# Building a Binder for an N-acetyltransferase Domain, One Change at a Time

Our target was an N-acetyltransferase domain-containing protein.

Target sequence: MSYSQQDSLLSPLRKAQSRLLYRQGRARDAADQAEVFHHAVMQGASQHYSLAQREAWAGALPRDGSAWLARQALYTTLVAECDGRCVGFLELDATRAHIVTLYVWPSLGGRGIGMQLLELAESQLRDAGMRRVIIEASLCLADSLAHRGWKSHGEEWVERAGERLPRHSMSKGLH

The starting binder, a 72-residue minibinder, and our first "current lead": DIEDLDVDNPEDLAKIIRRFVSFLKKNGGIKNFKKFKKTKVFRKFAKVLTKKGNKKYYFILRLIFDEFYKRR

Modelled complex:
Amino acid sequence: MSYSQQDSLLSPLRKAQSRLLYRQGRARDAADQAEVFHHAVMQGASQHYSLAQREAWAGALPRDGSAWLARQALYTTLVAECDGRCVGFLELDATRAHIVTLYVWPSLGGRGIGMQLLELAESQLRDAGMRRVIIEASLCLADSLAHRGWKSHGEEWVERAGERLPRHSMSKGLH
Amino acid sequence: DIEDLDVDNPEDLAKIIRRFVSFLKKNGGIKNFKKFKKTKVFRKFAKVLTKKGNKKYYFILRLIFDEFYKRR
Repeated sequence: MSYSQQDSLLSPLRKAQSRLLYRQGRARDAADQAEVFHHAVMQGASQHYSLAQREAWAGALPRDGSAWLARQALYTTLVAECDGRCVGFLELDATRAHIVTLYVWPSLGGRGIGMQLLELAESQLRDAGMRRVIIEASLCLADSLAHRGWKSHGEEWVERAGERLPRHSMSKGLH
Repeated sequence: DIEDLDVDNPEDLAKIIRRFVSFLKKNGGIKNFKKFKKTKVFRKFAKVLTKKGNKKYYFILRLIFDEFYKRR
């Protein structure tokens, strides 16, 4: 899922961000992750992907927490929490320096949540001595990352339920 | 030990999943799922996860297997 840049430093967005907590994901977040994923794809990606593409993408996983709970055993999960609920998350394969997913609740898009999660993942990788990080960024995210020092290595396609979903292979140097 | 866990309890389900992932890390020699699902260890986890008749937890094992070997 992608998001836009912050609109203003003096907007109500600054107050909403001050109420956010960033932490390690836990088992109870998995149900919220499923909802964040579904809505980020179905609503948040609508400017870049057709309805058919978004339905194929969102339908790749069941709309409950079981798949996301399973993924927590494979990845480091970072969560943005607001009012006791996960409203955004990032999955990191720390041993391969690979950001696997990044999703934010669409109504909170453009508030810097995704970039904060990204910065936390980059910081963890730096602390672990990694020199580079990779992502396969959706079209929603790719332009934002390019403006933040990520290099695109080309467009690629994934197939989901008969739909082709373009994305960009991207990387960034860490020190 | 895992036979006593409640698959509908998220913390218990997480324990089962973590043990399955730990097994894959220690014994990840079979990368073909058709061969892997014939192993006693897969069948043990599958039995625990489906004892209440809920096939979605069986899907979890396939998902973990596929995701684990995607990067190996």

Every structure and binding outcome you will hear about was computed by a prediction model; none was measured in a laboratory.

## Trial 1: Val21→Ile

We began on the binder's first helix. Val21 sat against the target's Ala73 and Leu74, and the change made it slightly longer while keeping it greasy. Following Val21→Ile, the complex with the target was predicted to be less stable, so the starting design stayed the current lead. Ile21 still met both residues, but the binder's Phe68 lost its contact with the target's Leu74. Perhaps the extra bulk was poorly accommodated here.

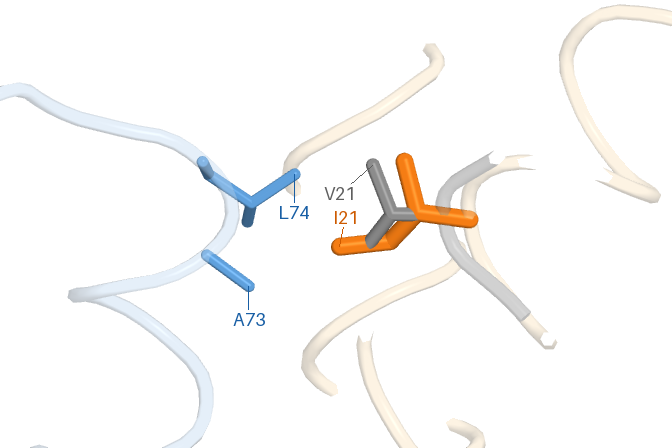
Close-up of Val21→Ile, with the old side chain in gray, the new one in orange and the target's Ala73 and Leu74 in blue. The close-ups each come from a single predicted structure, whose polar contacts are dashed; a bond that most other predictions lack is treated as absent in the text.

## Trial 2: Leu63→Tyr

Next came the fourth helix, where the binder's Leu63 only grazed the target's Leu61 and Ala67. Modeling suggested that, upon Leu63→Tyr, the binder gained affinity for the target, and this design became the current lead. Tyr63 now lay against the target's Leu61, Ala67, Ala70 and Arg71, with a hydrogen bond to that Arg71. The binder has its own Arg71, which picked up a contact with the target's Asp93. A likely reason is that tyrosine offered both a broad ring and a polar group.

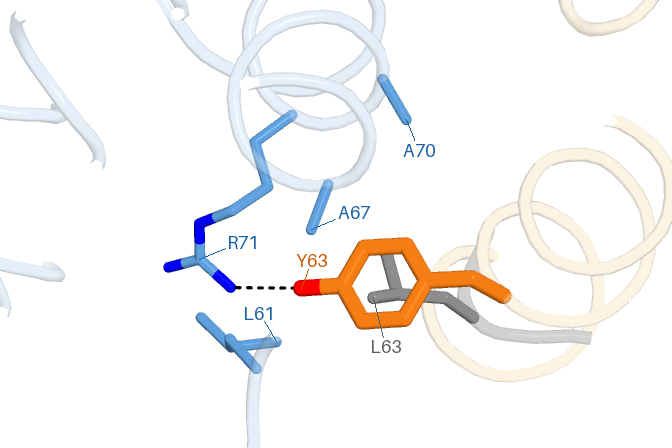
Close-up of Leu63→Tyr, with the target's Leu61, Ala67, Ala70 and Arg71.

## Trial 3: Ile60→Gln

Also on the fourth helix, the binder's Ile60 rested against the target's Ser66. The change swapped a greasy side chain for a polar one. Given Ile60→Gln, the model expected binding that was diminished, and the current lead held. That came despite a new hydrogen bond from Gln60 to Ser66. Elsewhere, the binder's Arg71 lost its contact and salt bridge with the target's Asp93, though it also moved away from the like-charged Arg96. One hydrogen bond may not have repaid the cost of burying a polar group.

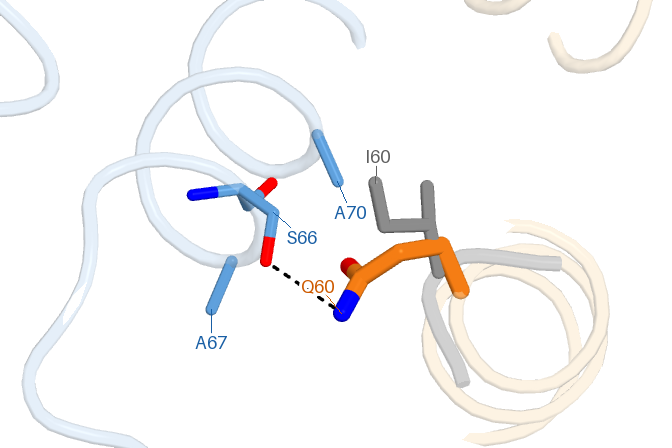
Close-up of Ile60→Gln, with the target's Ser66, Ala67 and Ala70.

## Trial 4: Val21→Pro

We returned to Val21, still touching the target's Ala73 and Leu74, this time with proline. Carrying Val21→Pro, the binder was predicted to attach to the target far less firmly, and the current lead was kept. Pro21 touched the same two residues. The binder's Arg18 gained a hydrogen bond to the target's Gln72, and Phe59 reached Ser66, but Ile17 let go of Ala70 and the binder's Arg71 let go of Tyr75 and Asp93. Proline fits poorly inside helices, so a disturbed helix is the probable cause.

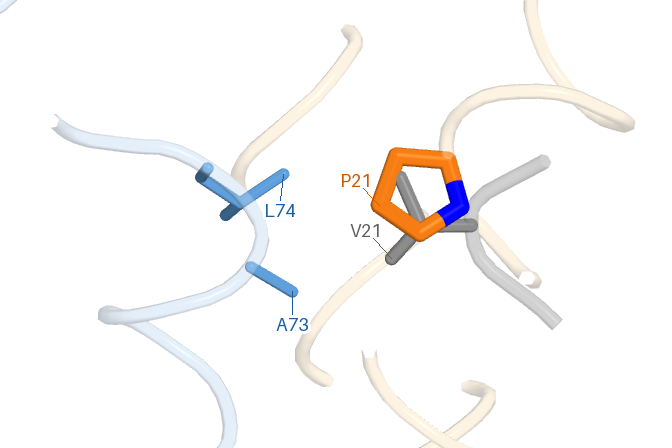
Close-up of Val21→Pro, with the target's Ala73 and Leu74.

## Trial 5: Ile60→Thr

Back at position 60, the isoleucine against the target's Ser66 gave way to a smaller, more polar residue. Following Ile60→Thr, the target was predicted to be bound worse than by the current lead, which therefore stood. Thr60 made only glancing contact with the target's Ser66 and Ala70. Like glutamine before it, threonine gave up greasy surface, and that is our best guess at the reason.

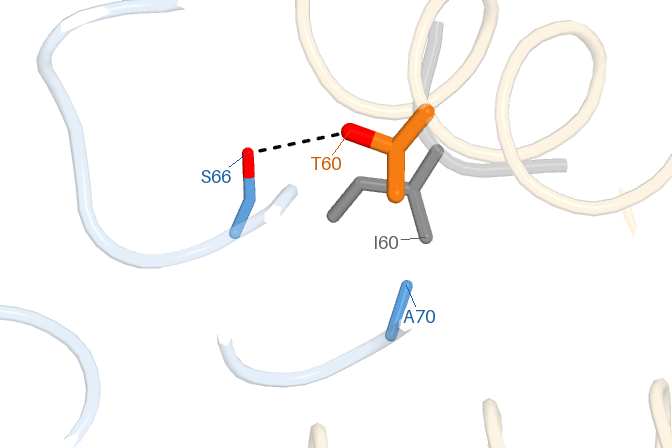
Close-up of Ile60→Thr, with the target's Ser66 and Ala70.

## Trial 6: Tyr63→Ile

What if position 63 became greasy again, but branched? In the current lead, Tyr63 touched the target's Leu61, Ala67, Ala70 and Arg71, and hydrogen-bonded to the last. Following Tyr63→Ile, the complex was predicted to be less stable, and we kept the tyrosine. Ile63 held no lasting contact with the target, and the binder's Arg71 lost Tyr75 and Asp93. Isoleucine has neither the ring nor the hydroxyl, which probably explains the loss.

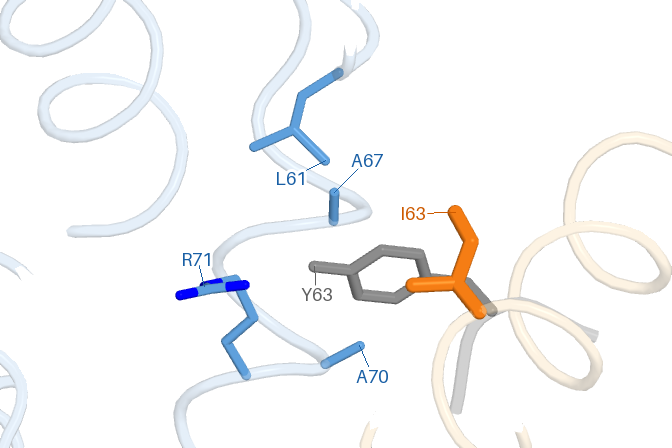
Close-up of Tyr63→Ile, with the target's Leu61, Ala67, Ala70 and Arg71.

## Trial 7: Lys56→His

Lys56, near the start of the fourth helix, had formed a salt bridge with the target's Asp64 in the starting design, but only brushed it in the current lead. Modeling suggested that, upon Lys56→His, the binder roughly retained its affinity for the target. The change was not carried forward. His56 brushed Asp64 just as lightly, so there was probably little contact here to lose.

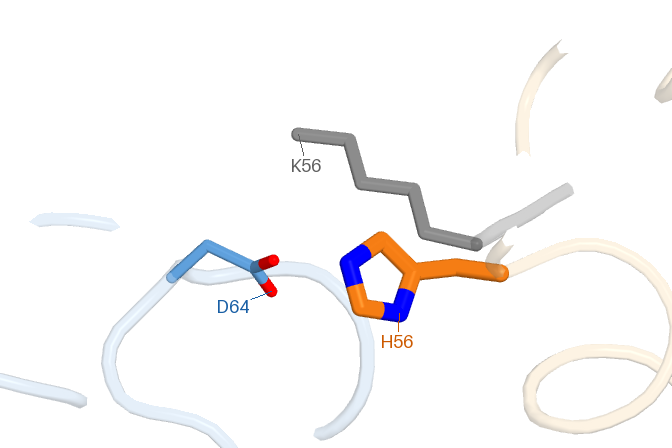
Close-up of Lys56→His, with the target's Asp64.

## Trial 8: Ile17→Asp

On the first helix, the binder's Ile17 sat against the target's Leu69 and Ala70. This change put a negative charge there. Given Ile17→Asp, the model expected binding that was greatly diminished, and the current lead remained. The model could not settle on a reliable placement, so we have no new contacts to discuss. A charge facing a greasy patch is the likely culprit.

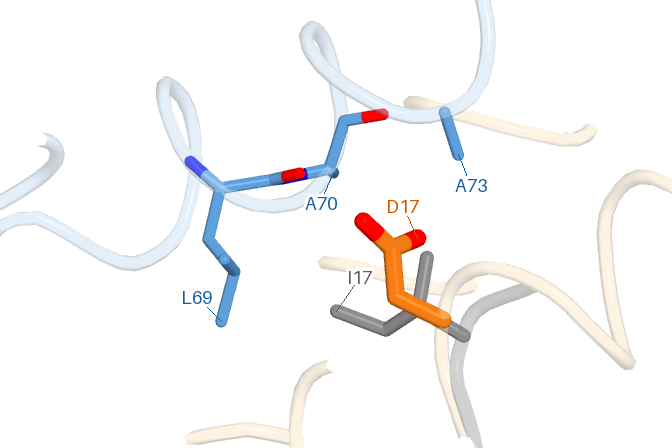
Close-up of Ile17→Asp, the variant laid onto the earlier design's pose, with the target's Leu69, Ala70 and Ala73.

## Trial 9: Ile17→Tyr

Same position, same starting contacts with the target's Leu69 and Ala70, but now a large aromatic residue. Carrying Ile17→Tyr, the binder was predicted to attach to the target far more firmly, and it became the current lead. Tyr17 touched the same two residues. The binder's Ile64 gained Leu74, while Lys70 came near the like-charged Arg160 and the binder's Arg71 lost Asp93. The contact list hardly accounts for so large a gain; a broader ring over the greasy patch may be part of it.

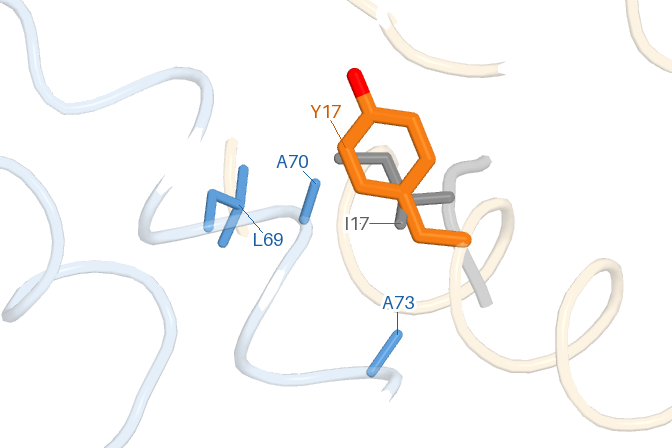
Close-up of Ile17→Tyr, with the target's Leu69, Ala70 and Ala73.

## Trial 10: Tyr17→Arg

Could a long, positively charged side chain do the same job against the target's Leu69 and Ala70? Following Tyr17→Arg, the target was predicted to be bound far worse than by the current lead, so Tyr17 stayed. Once more the model gave no dependable placement, and no contacts can be read from it. As with aspartate, the charge probably suited this greasy surface badly.

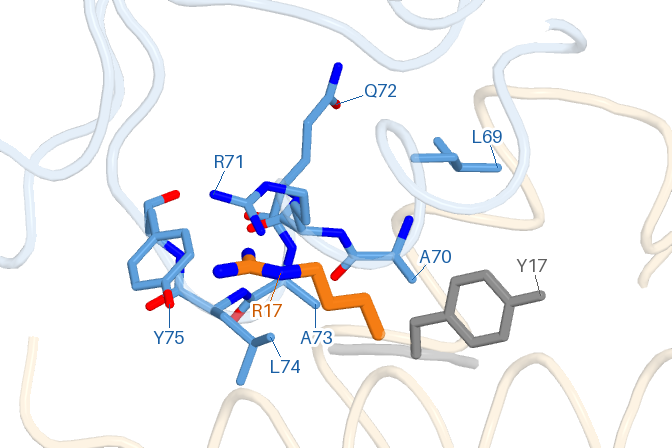
Close-up of Tyr17→Arg, the variant laid onto the earlier design's pose, with the target's Leu69, Ala70, Arg71, Gln72, Ala73, Leu74 and Tyr75.

## Trial 11: Glu11→Leu

Further up the first helix, the binder's Glu11 lightly touched the target's Ala27 and Arg28. The change replaced its charge with a greasy side chain. Following Glu11→Leu, the complex was predicted to be less stable, and the current lead was unchanged. Leu11 kept only a faint touch on Ala27. A greasy side chain with so little to cover probably gained nothing here.

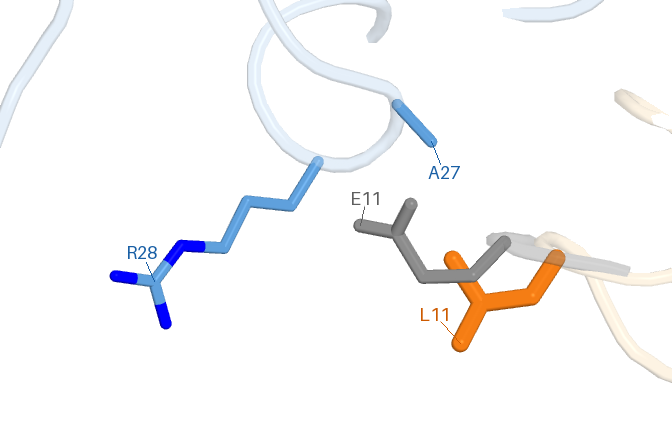
Close-up of Glu11→Leu, with the target's Ala27 and Arg28.

## Trial 12: Tyr63→Lys

Tyr63 was tested again, with its contacts to the target's Leu61, Ala67, Ala70 and Arg71 and its hydrogen bond to that arginine. Modeling suggested that, upon Tyr63→Lys, the binder lost affinity for the target, and the tyrosine was retained. Lys63 held no stable contact. There were compensations: Ala14 met Leu69, Lys56 formed a salt bridge with Asp64, the binder's Arg71 formed one with Glu136, and Lys70 moved away from Arg160. They seemingly fell short of replacing the aromatic ring.

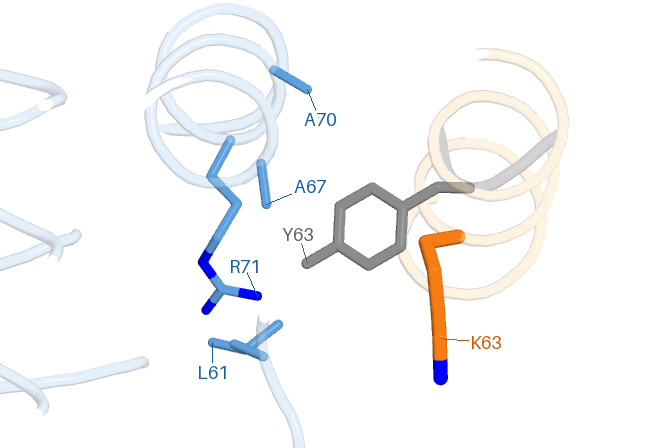
Close-up of Tyr63→Lys, with the target's Leu61, Ala67, Ala70 and Arg71.

## Trial 13: Glu11→Asn

Glu11, with its light touch on the target's Ala27 and Arg28, now became neutral but stayed polar. Given Glu11→Asn, the model expected binding that was more or less unaltered, and the change was not adopted. Asn11 just reached Ala27. The negative charge was apparently dispensable, provided its replacement was polar.

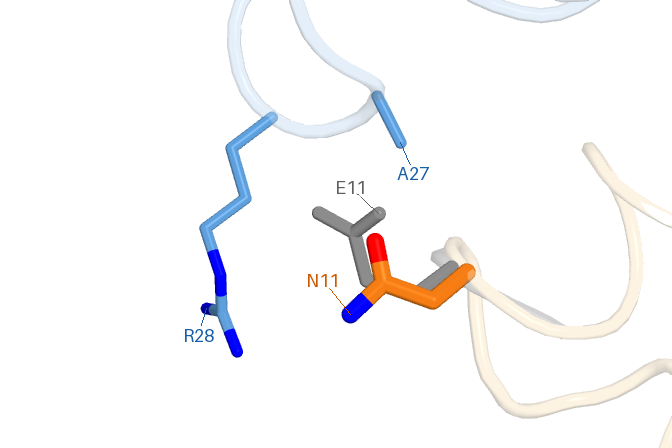
Close-up of Glu11→Asn, with the target's Ala27 and Arg28.

## Trial 14: Phe68→Trp

On the fourth helix, the binder's Phe68 lay against the target's Leu74. Carrying Phe68→Trp, the binder was predicted to attach with about equal firmness, and the current lead kept its phenylalanine. Trp68 only skimmed Leu74. Ile64 lost Leu74 and Glu67 lost Tyr75, but the binder's Arg71 regained Asp93 and Lys70 moved away from Arg160. These gains and losses may have roughly balanced.

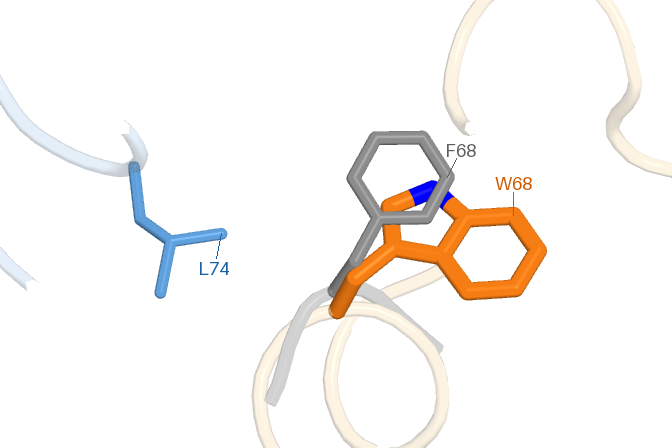
Close-up of Phe68→Trp, with the target's Leu74.

## Trial 15: Ile64→Trp

The binder's Ile64, one turn earlier, touched the target's Ala70 and Leu74. Following Ile64→Trp, the target was predicted to be bound about as well as by the current lead, which we kept. Yet the binder had shifted. Trp64 met Ala70 and Ala73 and hydrogen-bonded to the backbone of Ala70; Pro10 reached Gln24, and Leu13 traded Leu69 for Gln72 and Ala73. Tyr17 lost both Leu69 and Ala70. The larger ring probably forced the move.

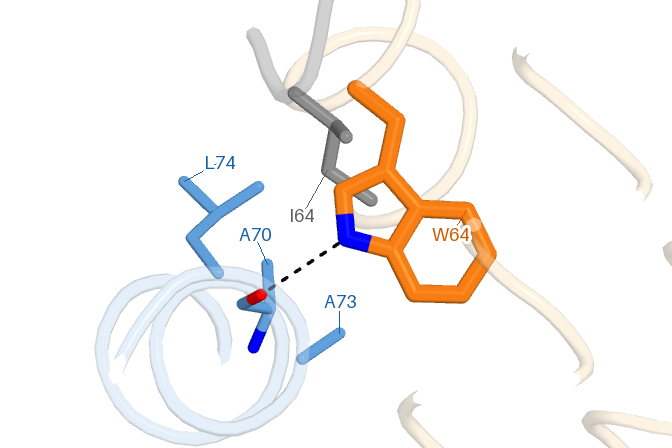
Close-up of Ile64→Trp, with the target's Ala70, Ala73 and Leu74.

## Trial 16: Glu11→Arg

At position 11, in light touch with the target's Ala27 and Arg28, the charge was now reversed. Following Glu11→Arg, the complex was predicted to be less stable, and Glu11 stayed. Arg11 sat close to the target's Arg28, and repulsion between the two positive charges is the natural suspect.

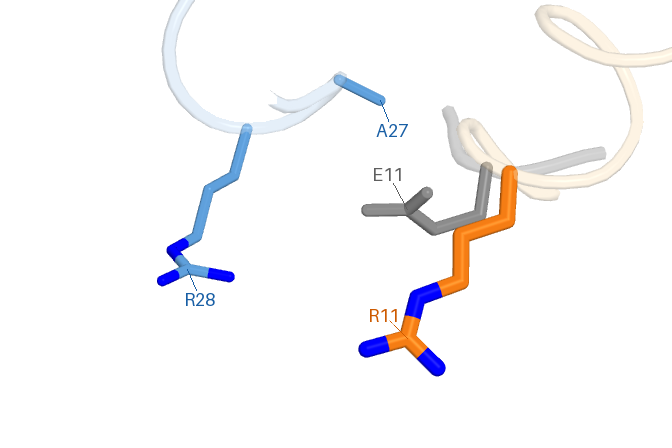
Close-up of Glu11→Arg, with the target's Ala27 and Arg28.

## Trial 17: Tyr17→Phe

This change removed only the hydroxyl from Tyr17, which touched the target's Leu69 and Ala70. Modeling suggested that, upon Tyr17→Phe, the binder kept about the same affinity for the target, so the current lead stood. Phe17 held both contacts. Ala14 gained Leu69, Lys56 a salt bridge with Asp64, and Ile60 Ala67, while Tyr63 lost Ala67. The ring, more than the hydroxyl, seemed to matter.

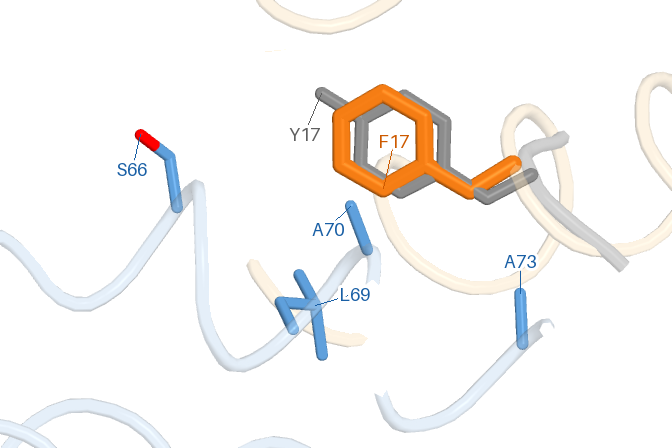
Close-up of Tyr17→Phe, with the target's Ser66, Leu69, Ala70 and Ala73.

## The design we ended with

The overall best was the design from trial 9, carrying Leu63→Tyr and Ile17→Tyr, and predicted to bind far better than the start: DIEDLDVDNPEDLAKIYRRFVSFLKKNGGIKNFKKFKKTKVFRKFAKVLTKKGNKKYYFILRYIFDEFYKRR

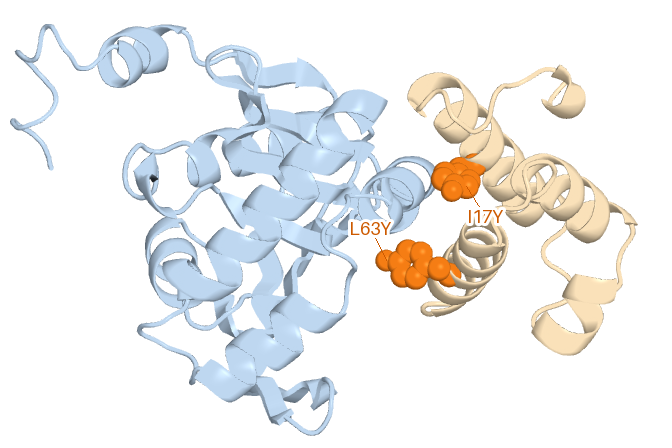
The whole final complex, with the target in pale blue, the binder in pale orange, and the side chains that differ from the start as orange spheres.

## What this target wants from a binder

The predictions favor two helices laid over a largely greasy patch on the target, built around Leu69, Ala70, Ala73 and Leu74. Position 17 carried the most weight: it wants an aromatic ring, with tyrosine and phenylalanine about equal, isoleucine much weaker, and either charge to be avoided. Position 63 favors tyrosine, which can touch the target's Arg71 as well as its greasy neighbors; leucine, isoleucine and lysine all fared worse.

Position 21 favors valine. Isoleucine was worse, and proline, in mid-helix, much worse. Position 60 favors isoleucine over glutamine or threonine, even though it faces a serine: a new hydrogen bond did not guarantee a better prediction.

Other positions were more forgiving. Tryptophan was tolerated at 64 and 68, and histidine at 56. At the edge, position 11 accepted glutamate or asparagine, but not leucine, nor an arginine beside the target's Arg28. Each was a single test in one background, so treat these lessons as leads for the laboratory to check.